Substitutions in a minibinder against a Thermoprotei nucleotidyltransferase domain-containing protein

The target was a nucleotidyltransferase domain-containing protein from Thermoprotei, possibly a single domain of it.

Target sequence: MQRRSLNTLKNFLRSRANSLRKRPYLIRKFLNELVCLLGHEATVIVFGGRGSLDTIYSSEPRDLDLMVIVKDNVSKAEELIYNVKPRTLPADIIVLKLDTFNPCKGVLRNMLKKHIIIHDGLGIKSLIDKCVHVI

Starting binder sequence: MSEEMKRFIERLKREFVEFARSFGVDATLEDDEELARIVEKRARREGKTLEELAEPDAMYKLLRSLLVQYEQSQ

All structures and outcomes described here were predicted by computation, and none was measured experimentally.

In step 1, introducing Q72E lowered the predicted affinity relative to the parent, meaning the best design so far. Binder Q72, in helix 4, had hydrogen-bonded to the backbone of target N102 and rested against N102 and L108. Glutamate bonded instead to target T100 and the F101 backbone, while binder E71 lost its packing against target K105. The neutral amide, which can donate hydrogen bonds as well as accept them, probably suited this loop better. The parent was kept.

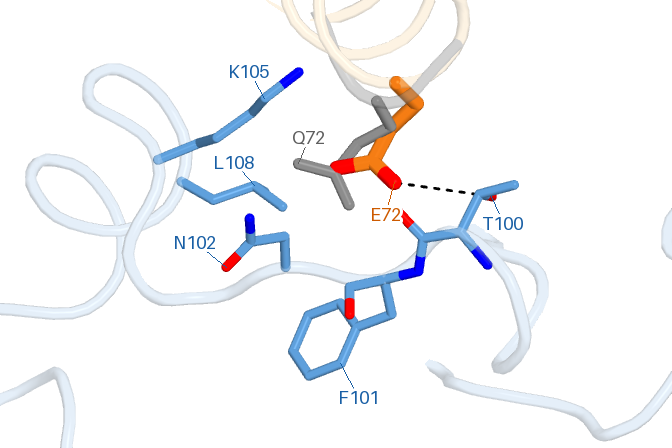
Q72E beside target T100, F101, N102, K105 and L108, with the old side chain in gray, the new one in orange and target residues in blue. Only one of the repeated predictions is pictured each time, with dashes for its possible hydrogen bonds; the description keeps to bonds found in a majority of the models.

In step 2, the Q74T variant was predicted to bind about as well as the parent. Glutamine and threonine at the binder's C-terminus each only grazed target K105, so there seemed to be little to gain or lose. The substitution was not retained.

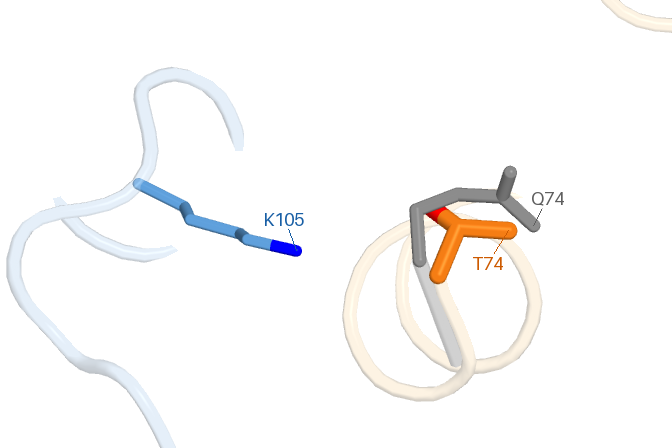
Q74T near target K105.

Step 3, F23N/A58N, was a predicted improvement on the parent. Binder F23, in helix 1, had lain against target V107, which the smaller, polar asparagine scarcely reached. Position 58, in helix 4, had no persistent target contact as either residue. These contacts did not explain the gain, and the step could not separate the substitutions. Both were carried forward.

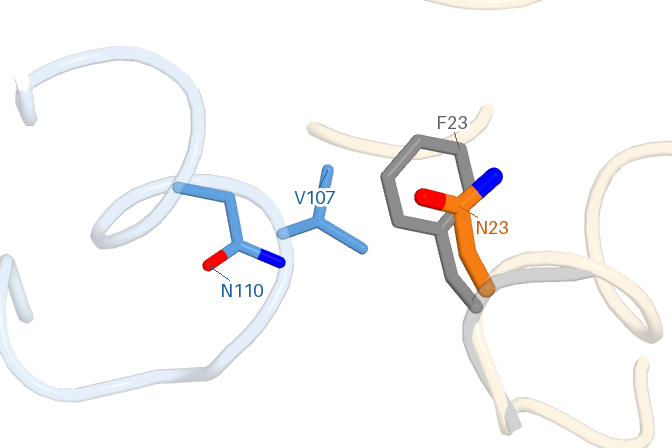
F23N with target V107 and N110.

In step 4, A43M left the predicted affinity essentially at the parent's level. This position lay in binder helix 2, but neither alanine nor the longer methionine engaged the target consistently. Alanine was kept.

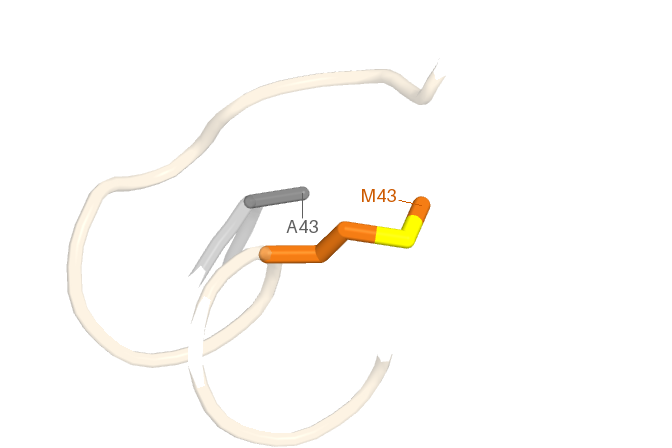
A43M, with no target residue near enough to be drawn.

With Q69H introduced in step 5, the modelled affinity rose. Binder Q69, in helix 4, had hydrogen-bonded to the backbone of V95 in a target strand. Histidine preserved that bond and also leaned on the adjacent L96. Its ring probably helped by offering a flat packing surface along with a polar nitrogen for the backbone. This variant became the parent.

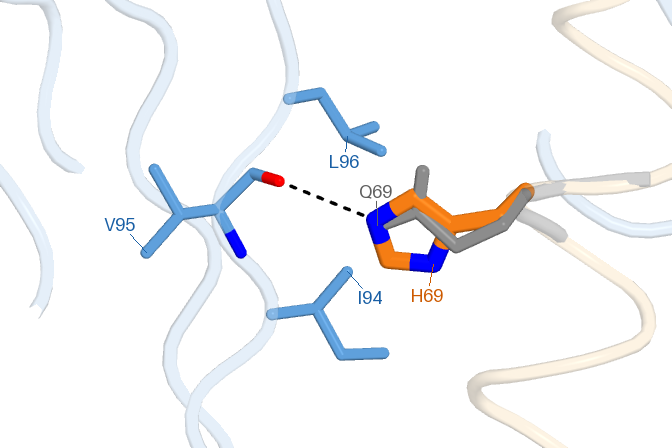
Q69H with target I94, V95 and L96.

The R64K variant of step 6 was predicted to bind more weakly. Binder R64, in helix 4, had formed salt bridges with target D65 and D92 while packing against F47 and M111. Lysine maintained the salt bridges and the M111 contact but no longer met F47. Positive charge alone thus appeared insufficient, and the broad, flat guanidinium group of arginine may have better suited a site both acidic and aromatic. Arginine was kept.

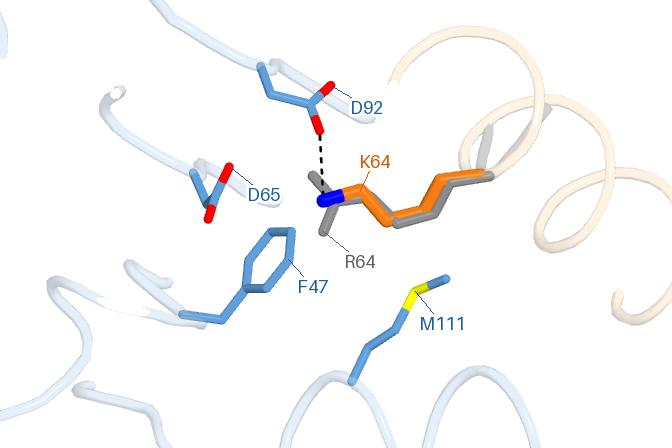
R64K among target F47, D65, D92 and M111.

Step 7, V39I, brought no appreciable change in computed binding. The substitution added a methylene group in binder helix 2, at a position that made no lasting contact with the target before or after. It was not adopted.

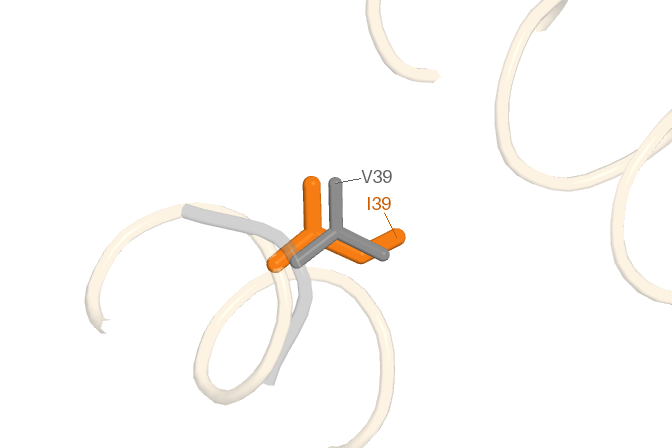
V39I, with no target residue within drawing range.

In step 8, R64H/E71D left the predicted affinity far below the parent's. Binder H64 packed against target F47, I94 and M111 and hydrogen-bonded to D92, but lacked arginine's salt bridges to D65 and D92. Further along helix 4, the shorter D71 kept its backbone hydrogen bond to target K105 and its packing on V107, but lost the bond that glutamate had made to the V107 backbone. Binder R42 also lost its salt bridge to target D92, while binder V68 gained contact with target I94. The extra packing apparently could not offset the lost polar interactions, although neither substitution could be blamed individually. Both were discarded.

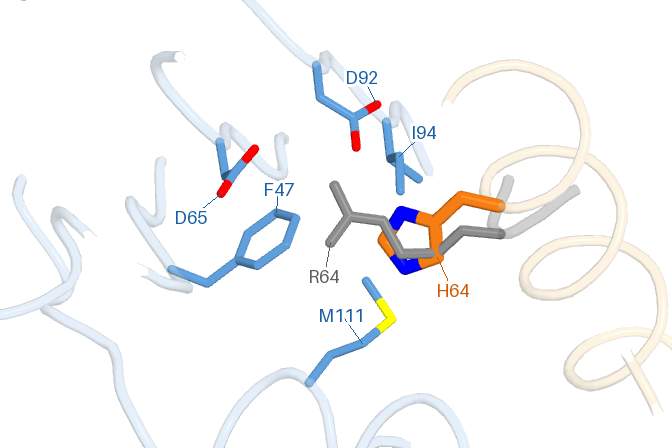
R64H with target F47, D65, D92, I94 and M111.

With K6R introduced in step 9, the predicted affinity held steady. The exchange conserved a positive charge in binder helix 1, where neither side chain had a stable contact with the target. The parent remained in place.

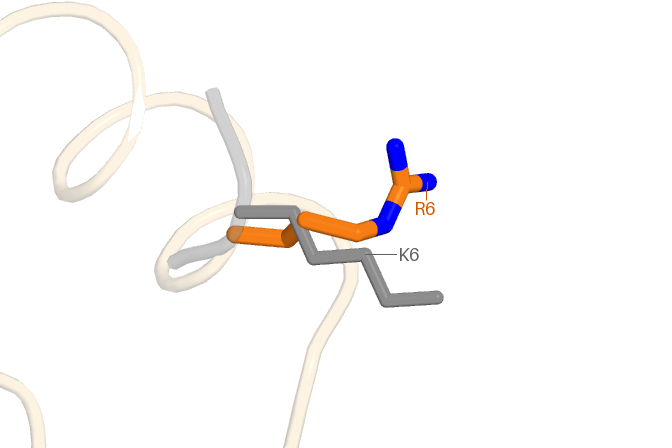
K6R, with no target residue close enough to appear.

The E71M/Q74D variant of step 10 was predicted to bind much more weakly. Binder M71 still touched target V107, but the hydrogen bonds from this position to K105 and the V107 backbone disappeared. Binder D74 lost even the glancing contact with target K105. Binder Q72 also shifted from target N102 and L108 toward T100, giving up its hydrogen bond, and binder V68 came against target L108. Removing the carboxylate at position 71 plausibly loosened the end of helix 4, but a contribution from Q74D could not be excluded. Neither was retained.

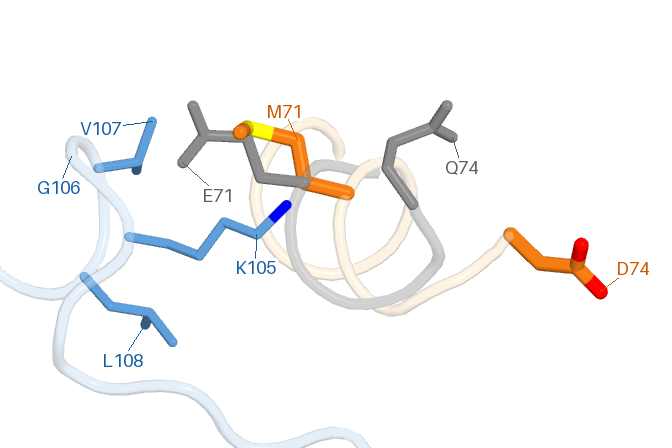
E71M/Q74D with target K105, G106, V107 and L108.

Step 11, the reversion N23F, was computed to be about equal to the parent. Phenylalanine again packed against target V107, and binder E71 gained hydrogen bonds to the backbone of target G106 and L108, yet these additions brought no clear benefit. The result hinted that A58N had mattered in step 3, although the parent had since acquired Q69H as well. N23 stayed.

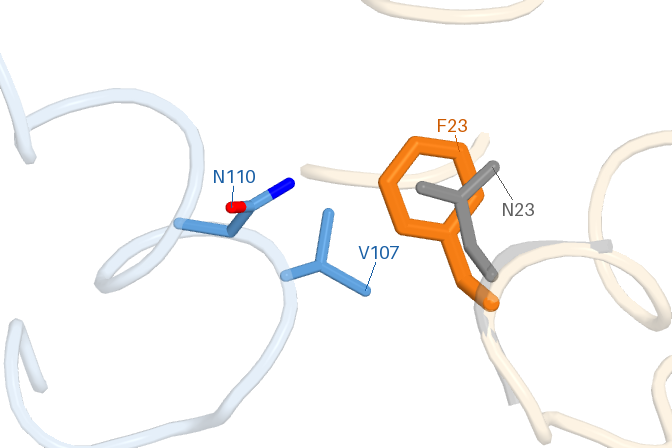
N23F with target V107 and N110.

In step 12, K61R/R64Q diminished the predicted affinity. Binder R61, in helix 4, preserved lysine's salt bridge to target D63 and its contact with D92, and added packing against D63. The neutral Q64 retained only the contact with target M111, losing F47 and the salt bridges to D65 and D92. Binder E71 also stopped packing against target V107. Position 64 was the likelier cause, consistent with the earlier replacements there, but K61R was not tested alone. The pair was dropped.

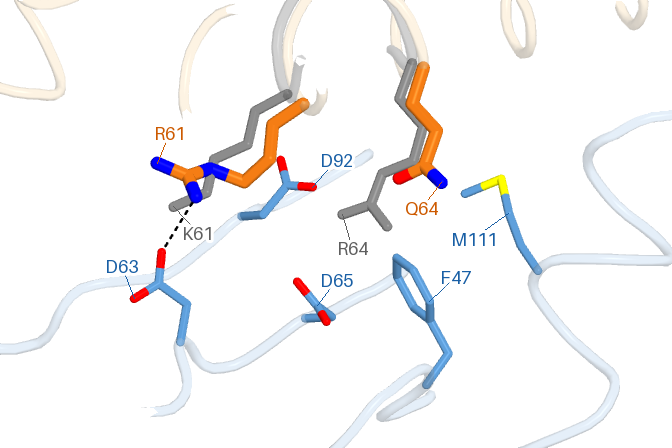
K61R/R64Q with target F47, D63, D65, D92 and M111.

With R45H introduced in step 13, the predicted affinity increased. Binder R45, in helix 2, had lain against E78 and Y82 on a target helix and formed a salt bridge with E78. Histidine stayed against Y82 but hydrogen-bonded to and packed against E79, and the neighboring binder R44 gained a salt bridge to E79. The compact ring may have let these helices meet more favorably, with the new interactions outweighing the lost one. The substitution was carried forward.

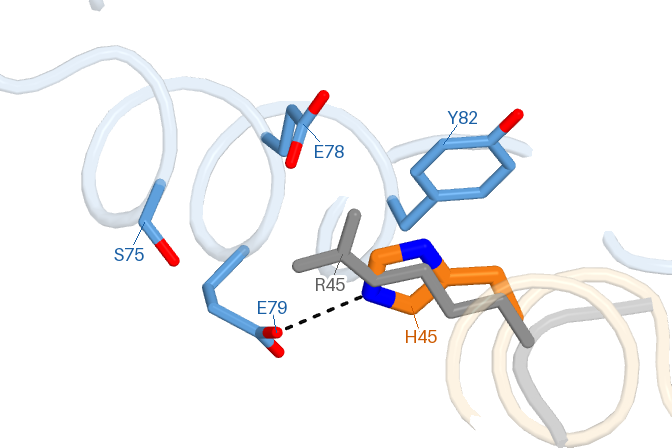
R45H with target S75, E78, E79 and Y82.

The V68I/Q72W variant of step 14 was expected to bind far more weakly than the parent. Binder I68, in helix 4, covered the same hydrophobic target residues as valine: I94, L96 and M111. Binder W72 spread across target T100, F101, K105 and L108 but lost the contact and backbone hydrogen bond with N102. Binder E71 also lost its bond to the target V107 backbone. The bulky indole may have disrupted the polar fit at this loop, though crowding by isoleucine remained possible. Neither substitution was kept.

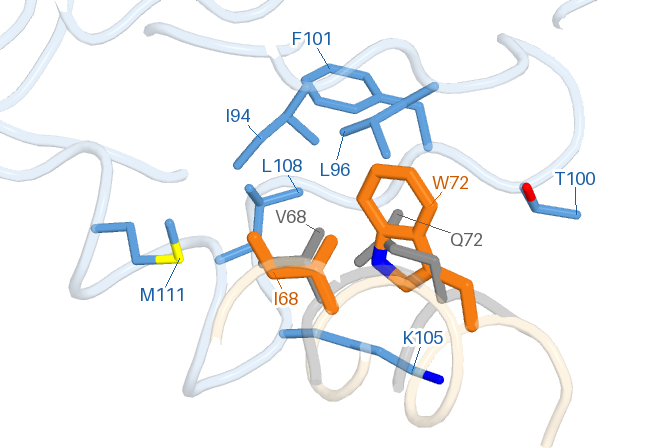
V68I/Q72W with target I94, L96, T100, F101, K105, L108 and M111.

Step 15, V39I/L62F, made no evident difference to predicted binding. Neither position, in binder helices 2 and 4 respectively, held a regular contact with the target in either form. Binder E71 lost its packing against target K105 at no apparent cost, suggesting that this contact was dispensable. The parent was unchanged.

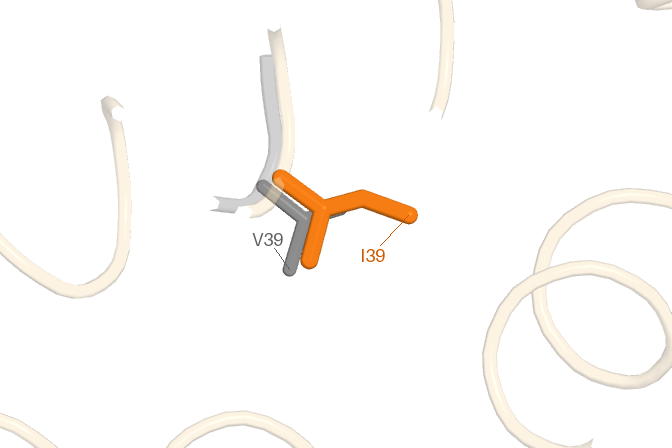
V39I, with no target residue sufficiently near to be shown.

In step 16, K41Y/Q74N sharply reduced the modelled affinity. Binder K41, in helix 2, had formed a salt bridge with target E78, whereas tyrosine merely rested against that residue. Binder N74 gained a backbone hydrogen bond to target K105. Since position 74 had tolerated threonine, the lost charge pair was the more probable cause, particularly as binder position 45 no longer paired with E78. The substitutions were not examined separately, and both were discarded.

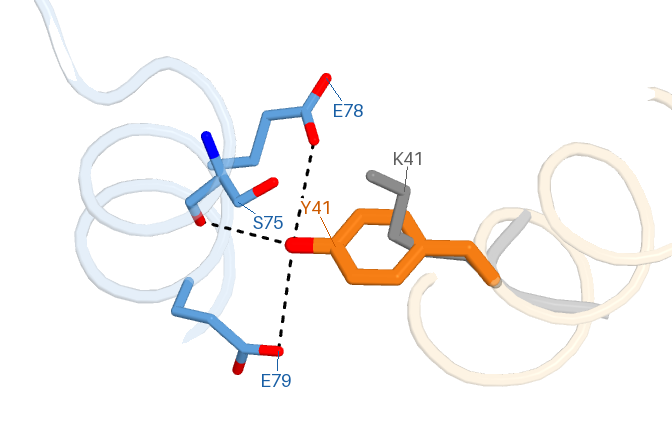
K41Y with target S75, E78 and E79.

With R42K introduced in step 17, the computed affinity stayed about the same. Lysine at this position in binder helix 2 reproduced arginine's salt bridge to target D92. In contrast to position 64, either positive side chain appeared adequate here. R42 was retained.

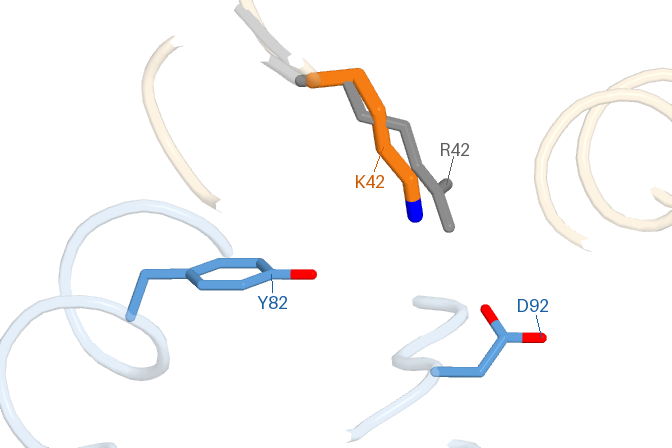
R42K with target Y82 and D92.

The G47A variant of step 18 was predicted to bind much as the parent did. The added methyl group lay in a binder loop, and neither glycine nor alanine made sustained contact with the target. The substitution was not carried forward.

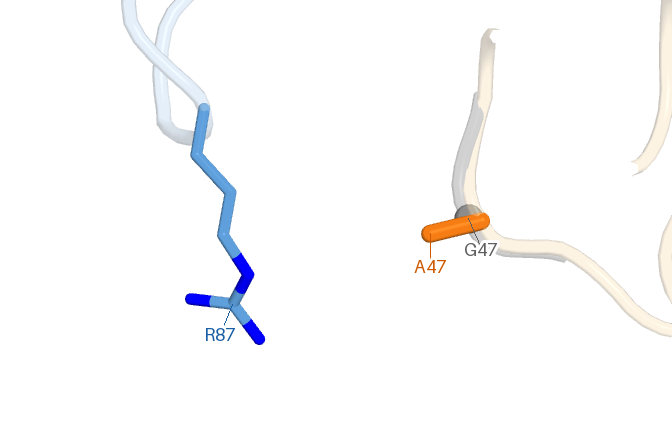
G47A near target R87.

The best design overall was that of step 13, carrying F23N/R45H/A58N/Q69H. It had a confidently modelled interface and was predicted to bind far better than the starting design.

Final binder sequence: MSEEMKRFIERLKREFVEFARSNGVDATLEDDEELARIVEKRARHEGKTLEELAEPDNMYKLLRSLLVHYEQSQ

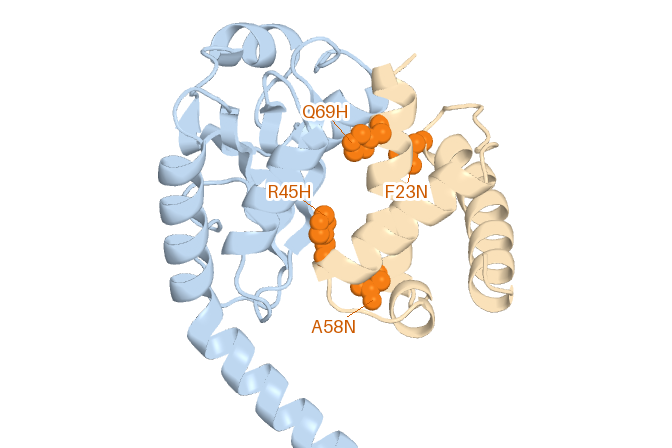
The final complex, with the target in pale blue, the binder in pale orange and side chains that differ from the start as orange spheres.

Taken together, the predictions favored a binder that met the target's acidic residues with positive charges and laid helix 4 across the adjoining hydrophobic surface. Arginine was preferred at binder position 64, where it paired with target D65 and D92 and packed against F47 and M111. Binder K61 paired with target D63, and either arginine or lysine at position 42 served D92. On the target helix, the favored arrangement placed binder K41 against E78, R44 against E79, and H45 against E79 and Y82.

Along the rest of helix 4, binder L67 and V68 supplied aliphatic contact with target V107 and with I94, L96 and M111, respectively. Histidine was favored at position 69, combining a bond to the target V95 backbone with packing on L96. Binder E71 and Q72 provided polar groups that reached the backbone of target V107 and N102.

The predictions argued against replacing binder R64, even with lysine, and against an acid at position 72. From paired substitutions, they also cautioned against losing the charge at position 41, shortening or neutralizing E71, and adding bulk at positions 68 and 72 together. Substitutions at positions 6, 39, 43, 47 and 62, which lacked steady target contacts, offered no predicted gain.